The target is the single-stranded DNA-binding protein from Hyphomicrobiales, shown here as a sequence that may be only one domain of it. Proteins of this family coat and protect exposed single-stranded DNA.

Target sequence: MFHASVYGRIGQDPVQRTSAAGNTWATASIACDIASEGGPPLWLSIVAFGKIAELLLRHDKGDLLSISGKLQVNRWRDRDGNQREQLQIIADTVISARTVRPAGGRKRQQPREEQQLNLA

The site is a face built mostly from β-strands. It mixes aromatic and greasy residues (Trp25, Val47, Phe49, Trp76, Ile90) with polar ones (Ser19, Asn23, Gln72, Asn74, Gln86, Gln88) and positive charges (Arg17, Lys70, Arg79).

The binder is a helical minibinder of 69 residues, which began as follows.

Starting binder sequence: SKELEKLFEKVMKNGDEEAFNKLRDLLYRILADSPEGIELINFLNAAFQTSLEYFKDVFEEAMEEVKKQ

Predicted complex (target, then binder):
């Protein structure tokens, strides 16, 4: 088993998926700078399940974060016969530098006075 | 698709890795022309390594993509 930790930017908004059983899982991609002198980023696929998926889903396109988990390579042959590869992390840890925002400002807005005004 | 169902049941019964490998390879061939299908199979790999419950969830999505072919 190969465990890795990577730091990079999410390429697109994470995608939430839900099963018929109500289990949540989520997917994203992350671009990591691996070249000391330039070059294209390394793209990794991220998949997360359960609570880790919920953490991943709090992020948006372009957010910086750290992902740790099992690294694996998916290999297949496409229609044209070309070998394809994808690096994928099965996430067990999602850490944002400082970009984790509170879950929106939607709190229950019931000042005491407004709820009591109906007692007449 | 009866071959897919047999392999799926073997995986669900025992976590049979050989059955999973056969199932995955068959799905790659069936869904070779579907980018969404290929992506689902790659997630199926992750799900199989995580739990049979997640494997079932991702497999069901993959089968919906099979039906579109």
């Amino acid at each position: 088993m190969f465990h890795a930790s990577v730091y990079g930017r999410i390429g697109q908004d994470p995608v939430q998926r839900t099963s018929a059983a109500g289990n949540t899982w989520a997917t994203a991609s992350i671009a990591c700078d691996i070249a000391s002198e330039g070059g294209p980023p390394l793209w990794l696929s991220i998949v997360a399940f359960g609570k880790i998926a919920e953490l991943l889903l709090r992020h948006d396109k372009g957010d910086l974060l750290s992902i740790s988990g099992k690294l694996q390579v998916n290999r297949w042959r496409d229609r044209d016969g070309n070998q394809r590869e994808q690096l994928q992390i099965i996430a067990d840890t999602v850490i944002s530098a400082r970009t984790v925002r509170p879950a929106g400002g939607r709190k229950r807005q019931q000042p005491r006075e407004e709820q009591q005004l109906n007692l007449a | 698709s009866k071959e897919l169902e047999k392999l799926f049941e073997k995986v669900m019964k025992n976590g049979d890795e050989e059955a999973f490998n056969k199932l995955r390879d068959l799905l790659y061939r069936i869904l070779a022309d579907s980018p969404e299908g290929i992506e689902l199979i790659n997630f199926l790999n992750a799900a199989f390594q995580t739990s049979l419950e997640y494997f079932k969830d991702v497999f069901e999505e993959a089968m919906e993509e099979v039906k579109k072919q």

In the starting model, binder helix 3 lay at the heart of the contact. Its Phe43 sat against the target's Trp25, Thr27 and Val47, while Ala46 and Ala47 met Phe49. Binder helix 4 added polar contacts through Glu53, Asp57 and Glu61, and Tyr28 and Ile38 both touched the target's Trp76. Structures and outcomes alike were predicted by computer, with each complex judged at its interface, and nothing was measured. Each variant below was compared with the baseline, meaning the best design so far.

## Variant 1: positions 32 and 42

This variant carried p.Ala32Ile/p.Asn42Asp, one mutation in a loop and one in helix 3. Here is the call: predicted binding was down, and the baseline stayed as it was.

Binder Asn42 had touched target Asn74, Trp76 and Gln86, with hydrogen bonds to Gln86 and, through its own backbone, to Gln88. Asp42 kept both bonds but lost the packing. Ile32 gained contact with Asp78 and Arg79, yet Ile38 came away from Trp76, and the Asn45–Asn74 and Glu53–Asn23 bonds disappeared. A charged Asp may suit these neutral neighbors less well than Asn, though the pair cannot be separated here.

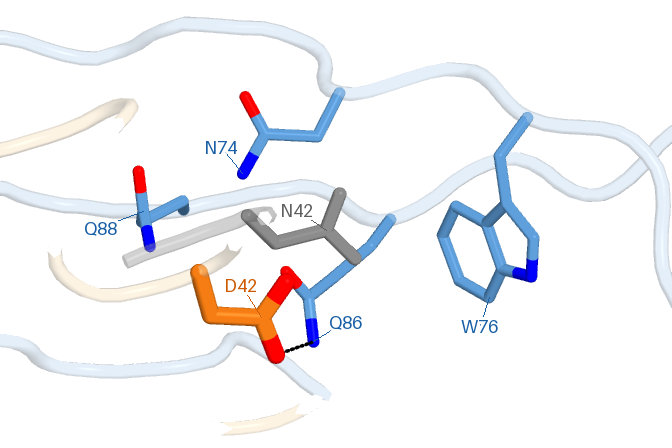
Close-up of p.Asn42Asp, with the old side chain in gray, the new one in orange, and the target's Asn74, Trp76, Gln86 and Gln88 in blue. The close-ups each come from a single predicted structure, whose polar contacts are dashed; a bond that most other predictions lack is treated as absent in the text.

## Variant 2: position 43

The mutation was p.Phe43Glu, in the middle of helix 3. Here's the takeaway: predicted binding deteriorated badly, so the baseline was kept.

Phe43 had rested on target Trp25, Thr27 and Val47. With Glu43, the model no longer placed the binder reliably, so there were no new contacts to interpret. A likely reason is that a charged side chain replaced an aromatic one in a largely nonpolar pocket.

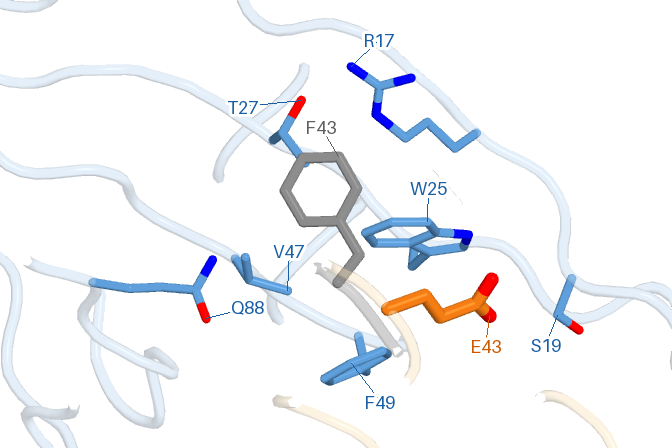
Close-up of p.Phe43Glu on the starting design, with the target's Arg17, Ser19, Trp25, Thr27, Val47, Phe49 and Gln88.

## Variant 3: position 45

The mutation was p.Asn45Arg, also in helix 3. When it was modeled, the complex with the target was stabilized, a plain predicted gain. Arg45 was carried forward into the new baseline.

Asn45 had made a single hydrogen bond, to target Asn74. Arg45 kept that bond, added one to Gln72 and one to the backbone of Val73, and packed on Gln72. Two contacts elsewhere were lost: Asn42 with Trp76, and the Gln49 hydrogen bond to Lys70. The longer side chain, with more hydrogen-bonding capacity, probably suited this polar strip and outweighed those losses.

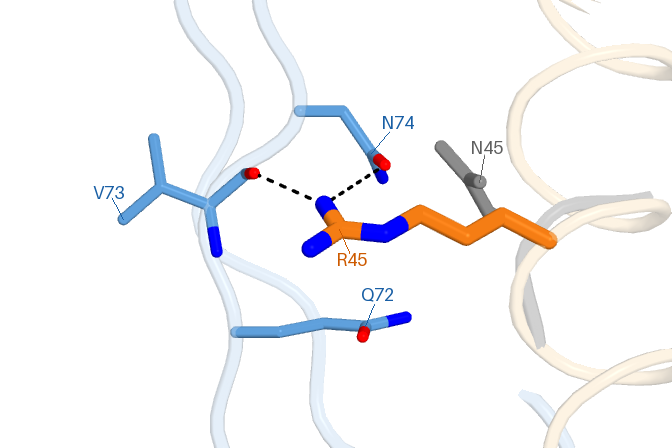
Close-up of p.Asn45Arg beside the target's Gln72, Val73 and Asn74.

## Variant 4: positions 43 and 49

This variant placed p.Phe43Glu/p.Gln49Glu on the Arg45 baseline, both in helix 3. A binder carrying the pair was expected to lose much of its affinity for the target, and the baseline did not change.

Glu43 made a hydrogen bond to Trp25 but gave up the packing of Phe43 on Trp25, Thr27 and Val47. Glu49 formed a salt bridge with Lys70, while Gln49's bond to Gln72 and its packing on Ile90 were lost. The binder also shifted on the target. The new charge pair apparently did not make up for the lost contacts, but this variant does not show which mutation did the harm.

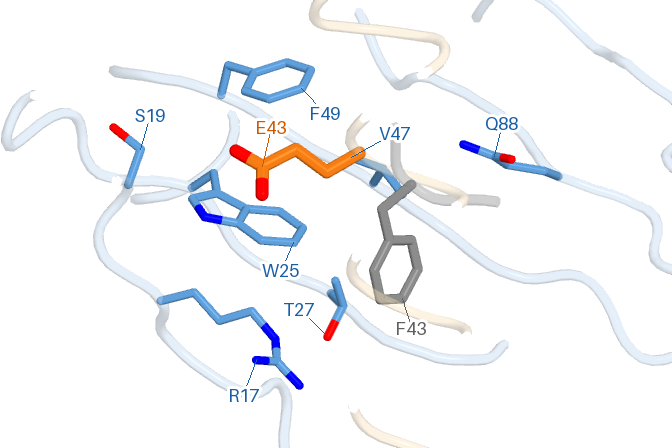
Close-up of p.Phe43Glu, from the variant that also carried p.Gln49Glu, with the target's Arg17, Ser19, Trp25, Thr27, Val47, Phe49 and Gln88.

## Variant 5: position 43

Here p.Phe43Glu stood alone on the Arg45 baseline. The logged outcome was a binder likely much looser than the baseline, which was retained.

Glu43 still touched target Trp25 and Val47 but not Thr27, and it gained no polar partner. The pose moved, and two hydrogen bonds went with it: one from the backbone of Asn42 to Gln88, the other between Arg45 and Asn74. A charge left without a partner among nonpolar neighbors is a reasonable explanation. The result also shows that Phe43Glu was enough for a large predicted loss on this baseline, without any change at position 49.

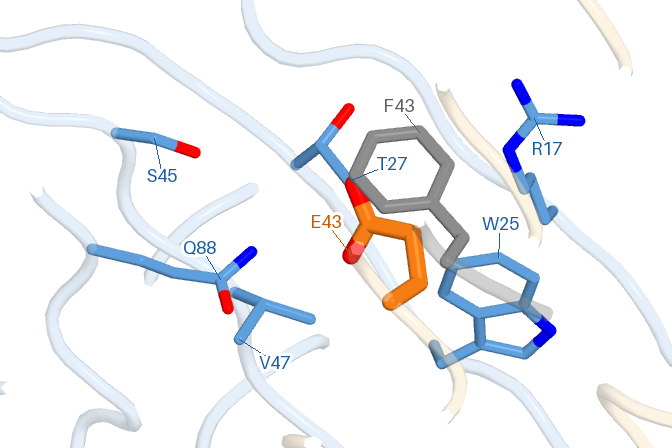
Close-up of p.Phe43Glu alone on the Arg45 baseline, with the target's Arg17, Trp25, Thr27, Ser45, Val47 and Gln88.

## Variant 6: positions 53 and 58

Here p.Glu53Ile/p.Val58His, both in helix 4, was examined. Predicted binding to the target was strongly diminished by it, and the baseline stood.

Glu53 had held target Asn23 through a hydrogen bond, whereas Ile53 only grazed it. His58 still packed on Trp25, as Val58 had. The pose shifted, and the backbone bond from Asn42 to Gln88 was lost. Isoleucine's side chain cannot form hydrogen bonds, which fits the lost Asn23 contact, but the share of each mutation remains unknown.

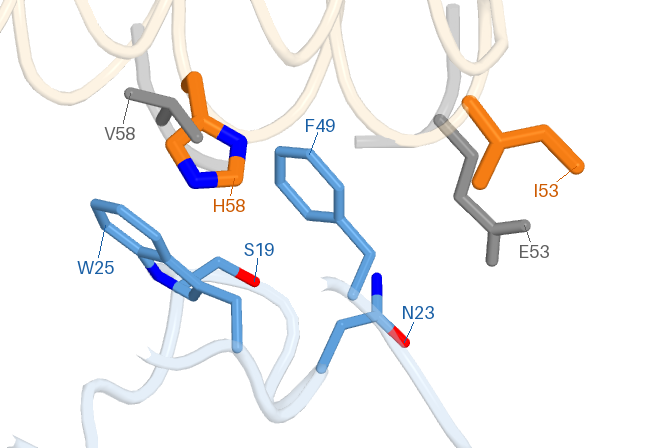
Close-up of p.Glu53Ile/p.Val58His, with the target's Ser19, Asn23, Trp25 and Phe49.

## Variant 7: positions 46 and 50

The mutations were p.Ala46Ser/p.Thr50Ala, in helix 3. Here is the call: predicted binding was sharply down, and the baseline remained.

Ala46 had packed on target Val47, Phe49 and Ile90. Ser46 kept only Ile90 and gained a hydrogen bond to Gln88. Ala50 still met Phe49, as Thr50 had. Nearby, Asn42 exchanged its bond to Gln86 for a backbone bond to Asn74 and contact with Trp76, Phe43 reached Gln88, and Arg45 lost its bonds to Asn74 and the Val73 backbone. Polar Ser may fit the nonpolar patch less well than Ala, though the two mutations were not tested apart.

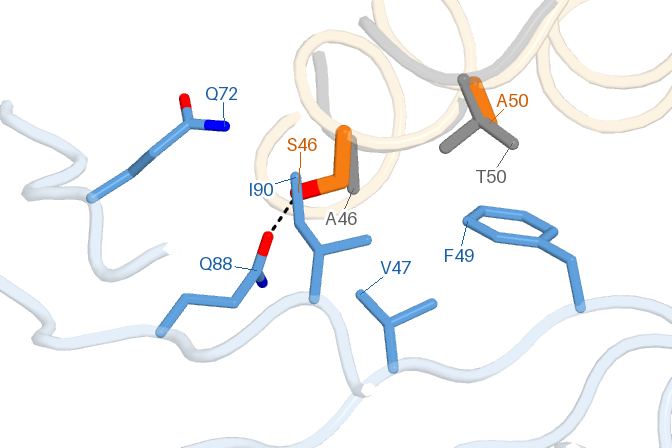
Close-up of p.Ala46Ser/p.Thr50Ala, with the target's Val47, Phe49, Gln72, Gln88 and Ile90.

## Variant 8: positions 39 and 43

This variant combined p.Glu39Gln/p.Phe43Glu, both in helix 3. Here's the takeaway: predicted binding improved plainly, and both mutations joined Arg45 in the new baseline.

Glu39 had only brushed target Gln86, and Gln39 only brushed Arg17. Glu43 now formed a salt bridge with Arg17, a hydrogen bond to Trp25, and packing on Arg17 and Thr27. Gln49 also gained contact with Lys70. The opposite charges of Glu43 and Arg17 offer a sensible reason for the gain. The contacts do not explain why Glu43 did well here after failing alone, and Gln39 was never tested by itself.

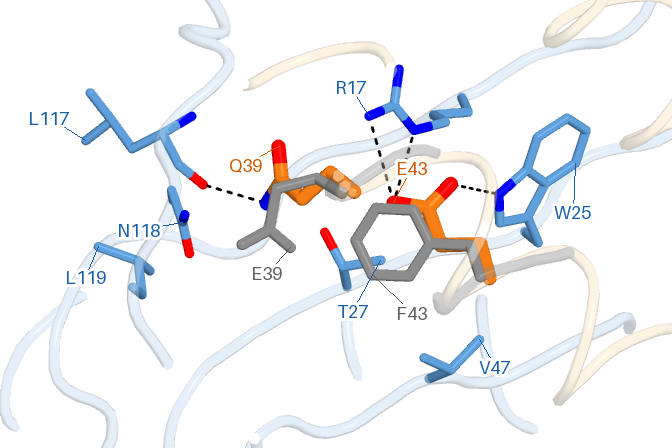
Close-up of p.Glu39Gln/p.Phe43Glu, with the target's Arg17, Trp25, Thr27, Val47, Leu117, Asn118 and Leu119.

## Variant 9: position 46

The mutation was p.Ala46Trp, in helix 3. When it was modeled, the complex with the target was heavily destabilized, and the baseline was unchanged.

Ala46 sat close against target Val47, Phe49 and Ile90. With Trp46 the model found no dependable placement, so no replacement contacts can be described. The probable cause is size: tryptophan is far bulkier than the alanine that fitted there.

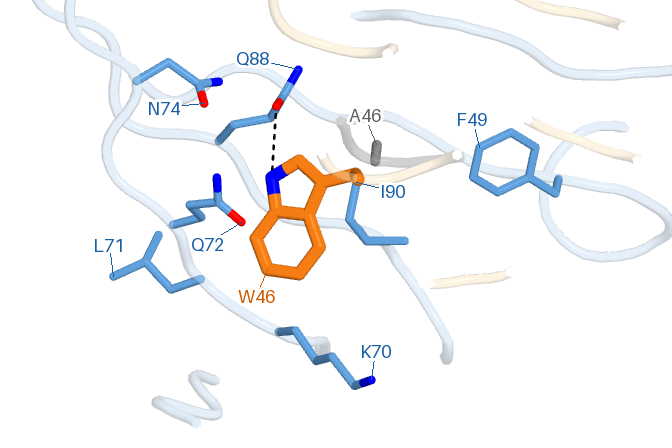
Close-up of p.Ala46Trp, with the target's Phe49, Lys70, Leu71, Gln72, Asn74, Gln88 and Ile90.

## Variant 10: positions 28 and 61

This variant carried p.Tyr28Phe/p.Glu61Ser, in helices 2 and 4. A binder with both was expected to have much lower affinity for the target, and the baseline held its place.

Tyr28 had packed on target Trp76, and Glu61 on Trp25. Neither replacement settled into a trustworthy position. Phe28 kept the aromatic ring and lost only the hydroxyl, while Ser61 was both shorter and uncharged. The contacts do not show which change mattered.

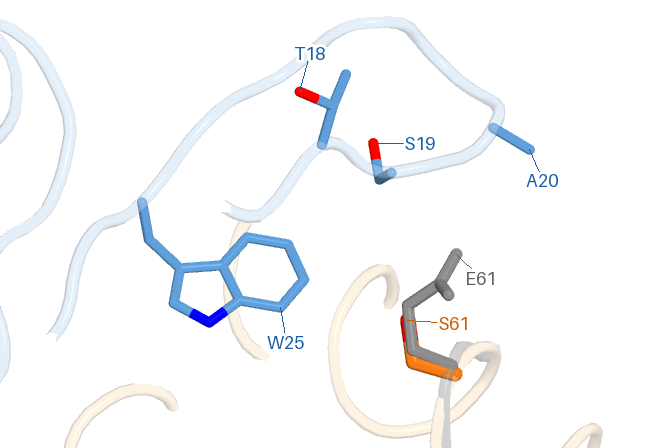
Close-up of p.Glu61Ser, laid onto the earlier design's pose, with the target's Thr18, Ser19, Ala20 and Trp25.

## Variant 11: position 42

The mutation was p.Asn42Tyr, in helix 3. The logged outcome was a binder likely far looser than the baseline, which was left alone.

Asn42 had packed on target Asn74 and Gln86, bonded to Gln86, and bonded to Gln88 through its backbone. No reliable pose emerged with Tyr42. The larger aromatic side chain was probably too big for a spot that had held a compact Asn.

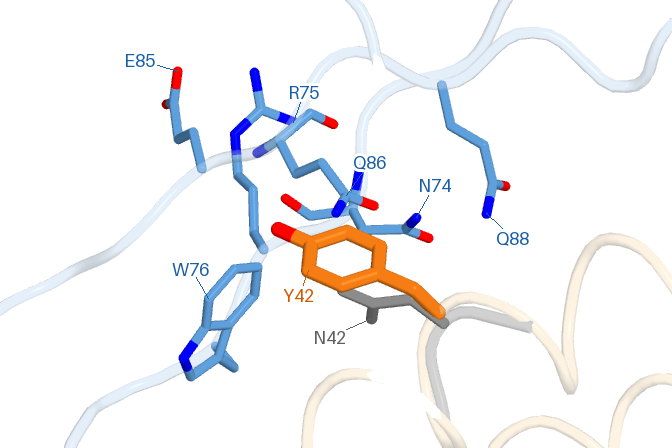
Close-up of p.Asn42Tyr, laid onto the earlier design's pose, with the target's Asn74, Arg75, Trp76, Glu85, Gln86 and Gln88.

## Variant 12: positions 39 and 42

Here p.Gln39Tyr/p.Asn42Ile, both in helix 3, was examined. Predicted binding was greatly diminished by it, and the baseline carried on.

Gln39 had made only slight contact with target Arg17, whereas Asn42 had its bonds to Gln86 and Gln88. The model could not place the new complex with confidence. Ile42 has no side-chain group to hydrogen-bond with Gln86, a plausible part of the loss, but Tyr39 may have contributed too.

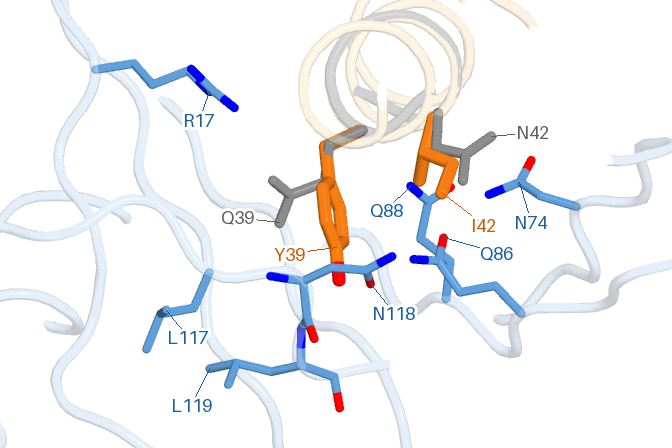
Close-up of p.Gln39Tyr/p.Asn42Ile, laid onto the earlier design's pose, with the target's Arg17, Asn74, Gln86, Gln88, Leu117, Asn118 and Leu119.

## Variant 13: positions 58 and 61

The mutations were p.Val58Arg/p.Glu61Asp, in helix 4. Here is the call: predicted binding was far down, and the baseline persisted.

Val58 and Glu61 had both packed on target Trp25. Neither new side chain was placed dependably. Arg58 put a long, charged group where a small nonpolar one had been, which may explain much of the loss. Asp61 kept the charge on a shorter side chain, and its effect cannot be separated.

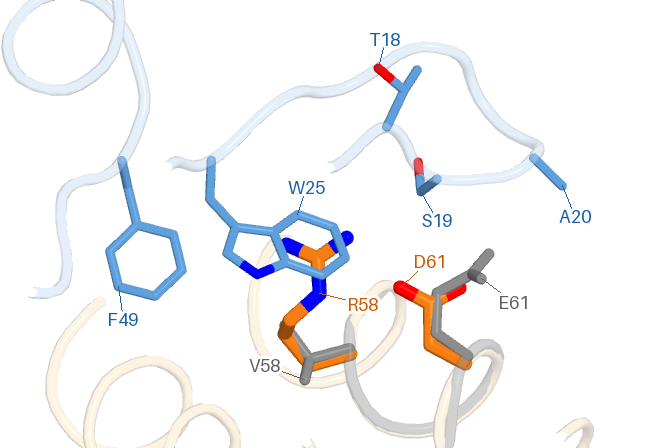
Close-up of p.Val58Arg/p.Glu61Asp, laid onto the earlier design's pose, with the target's Thr18, Ser19, Ala20, Trp25 and Phe49.

## Variant 14: positions 33 and 61

This variant carried p.Asp33Ser/p.Glu61Gln, in a loop and helix 4. Here's the takeaway: predicted binding deteriorated severely, and the baseline was not replaced.

Asp33 had packed on target Arg79, and Glu61 on Trp25. No convincing pose was found for the variant. Both mutations removed a negative charge, which could weaken attraction to a site containing several arginines, but neither was tested alone.

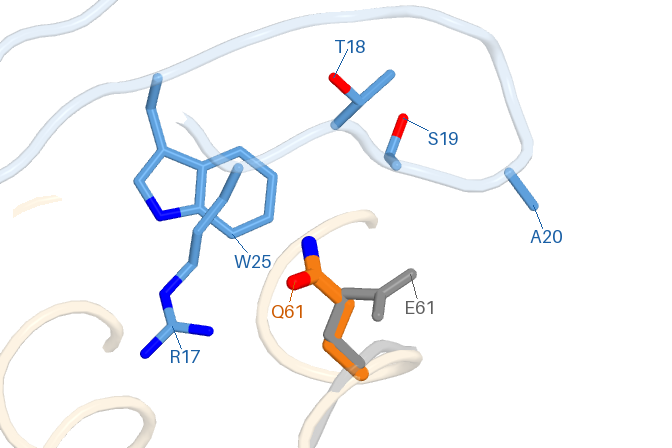
Close-up of p.Glu61Gln, laid onto the earlier design's pose, with the target's Arg17, Thr18, Ser19, Ala20 and Trp25.

## Variant 15: position 57

The mutation was p.Asp57Gln, in helix 4. When it was modeled, the complex with the target was destabilized, a plain loss rather than a large one, and the baseline stayed.

Asp57 had packed on target Ser19 and Trp25 and bonded to Asn23. Gln57 packed on Asn23 and bonded to its backbone instead. Glu61 gained a salt bridge with Arg17 and a bond to Thr18, but Leu40 and Glu43 lost their packing on Arg17, and Glu43 exchanged its bond to Trp25 for packing. The longer, neutral Gln probably fitted less well, and the new Glu61 contacts did not compensate.

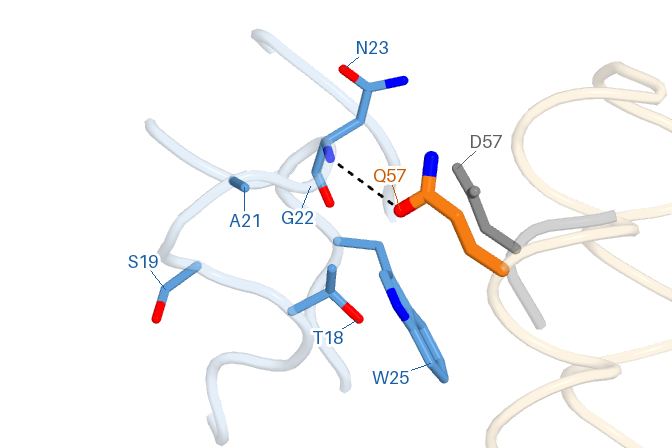
Close-up of p.Asp57Gln, with the target's Thr18, Ser19, Ala21, Gly22, Asn23 and Trp25.

## Variant 16: position 36

The mutation was p.Glu36Trp, in helix 3. A binder carrying it was expected to hold its affinity for the target about steady, and the baseline was kept.

Glu36 had formed a salt bridge with target Arg17. Trp36 packed on Arg17 and Glu113 instead, while Gln49 lost contact with Lys70. The broad aromatic surface may have roughly offset the missing charge pair.

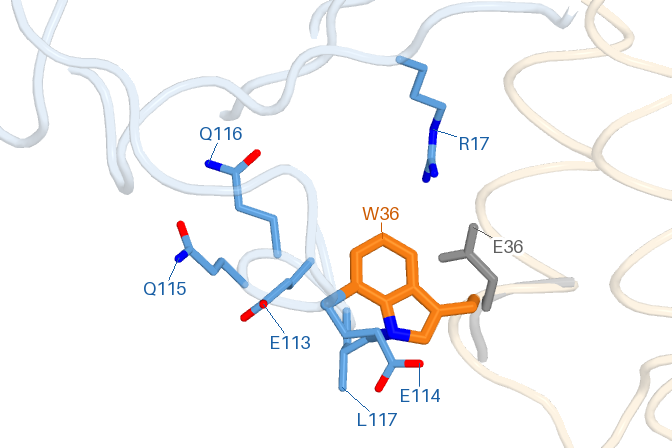
Close-up of p.Glu36Trp, with the target's Arg17, Glu113, Glu114, Gln115, Gln116 and Leu117.

## The best design

The best design overall was the one from variant 8, which carried p.Glu39Gln/p.Phe43Glu/p.Asn45Arg relative to the start. Its binding was predicted to be far better than that of the starting design.

Final binder sequence: SKELEKLFEKVMKNGDEEAFNKLRDLLYRILADSPEGIQLINELRAAFQTSLEYFKDVFEEAMEEVKKQ

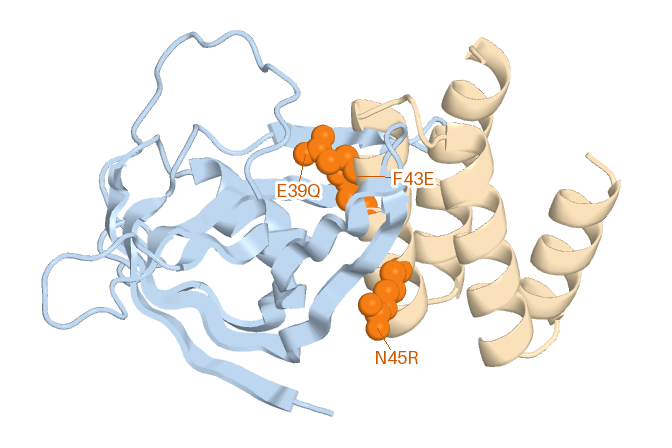
The whole final complex, with the target in pale blue, the binder in pale orange, and the side chains that differ from the start as orange spheres.

## What this target wants from a binder

The predictions favor a helix 3 that matches the target's patches one by one. At position 45, a long side chain rich in hydrogen-bonding groups suited target Gln72, Val73 and Asn74, and Arg did this well. Position 42 favored Asn, bonded to Gln86 and Gln88. Tyr there was predicted to be very harmful on its own, while Asp and Ile also lost ground, though each came with a second mutation.

Position 46 favored a small, nonpolar residue against Val47, Phe49 and Ile90. Trp alone fared very badly, and Ser did too, alongside another change.

Position 43 depended on its surroundings. Glu was predicted to do well opposite Arg17 when Gln39 was present, but failed without it. The two are best treated as a pair. Position 36 was more forgiving: Glu and Trp both served against Arg17.

On helix 4, Asp57 was favored over Gln near Ser19, Asn23 and Trp25. Val58 and Glu61 beside Trp25 and Glu53 near Asn23 are best kept, as are Tyr28 against Trp76 and Asp33 by Arg79. That advice is less certain, since changes at these positions were only tested in pairs.

The main things to avoid are bulk in the tight spots at 42 and 46, and a charge placed against the nonpolar patch without a partner.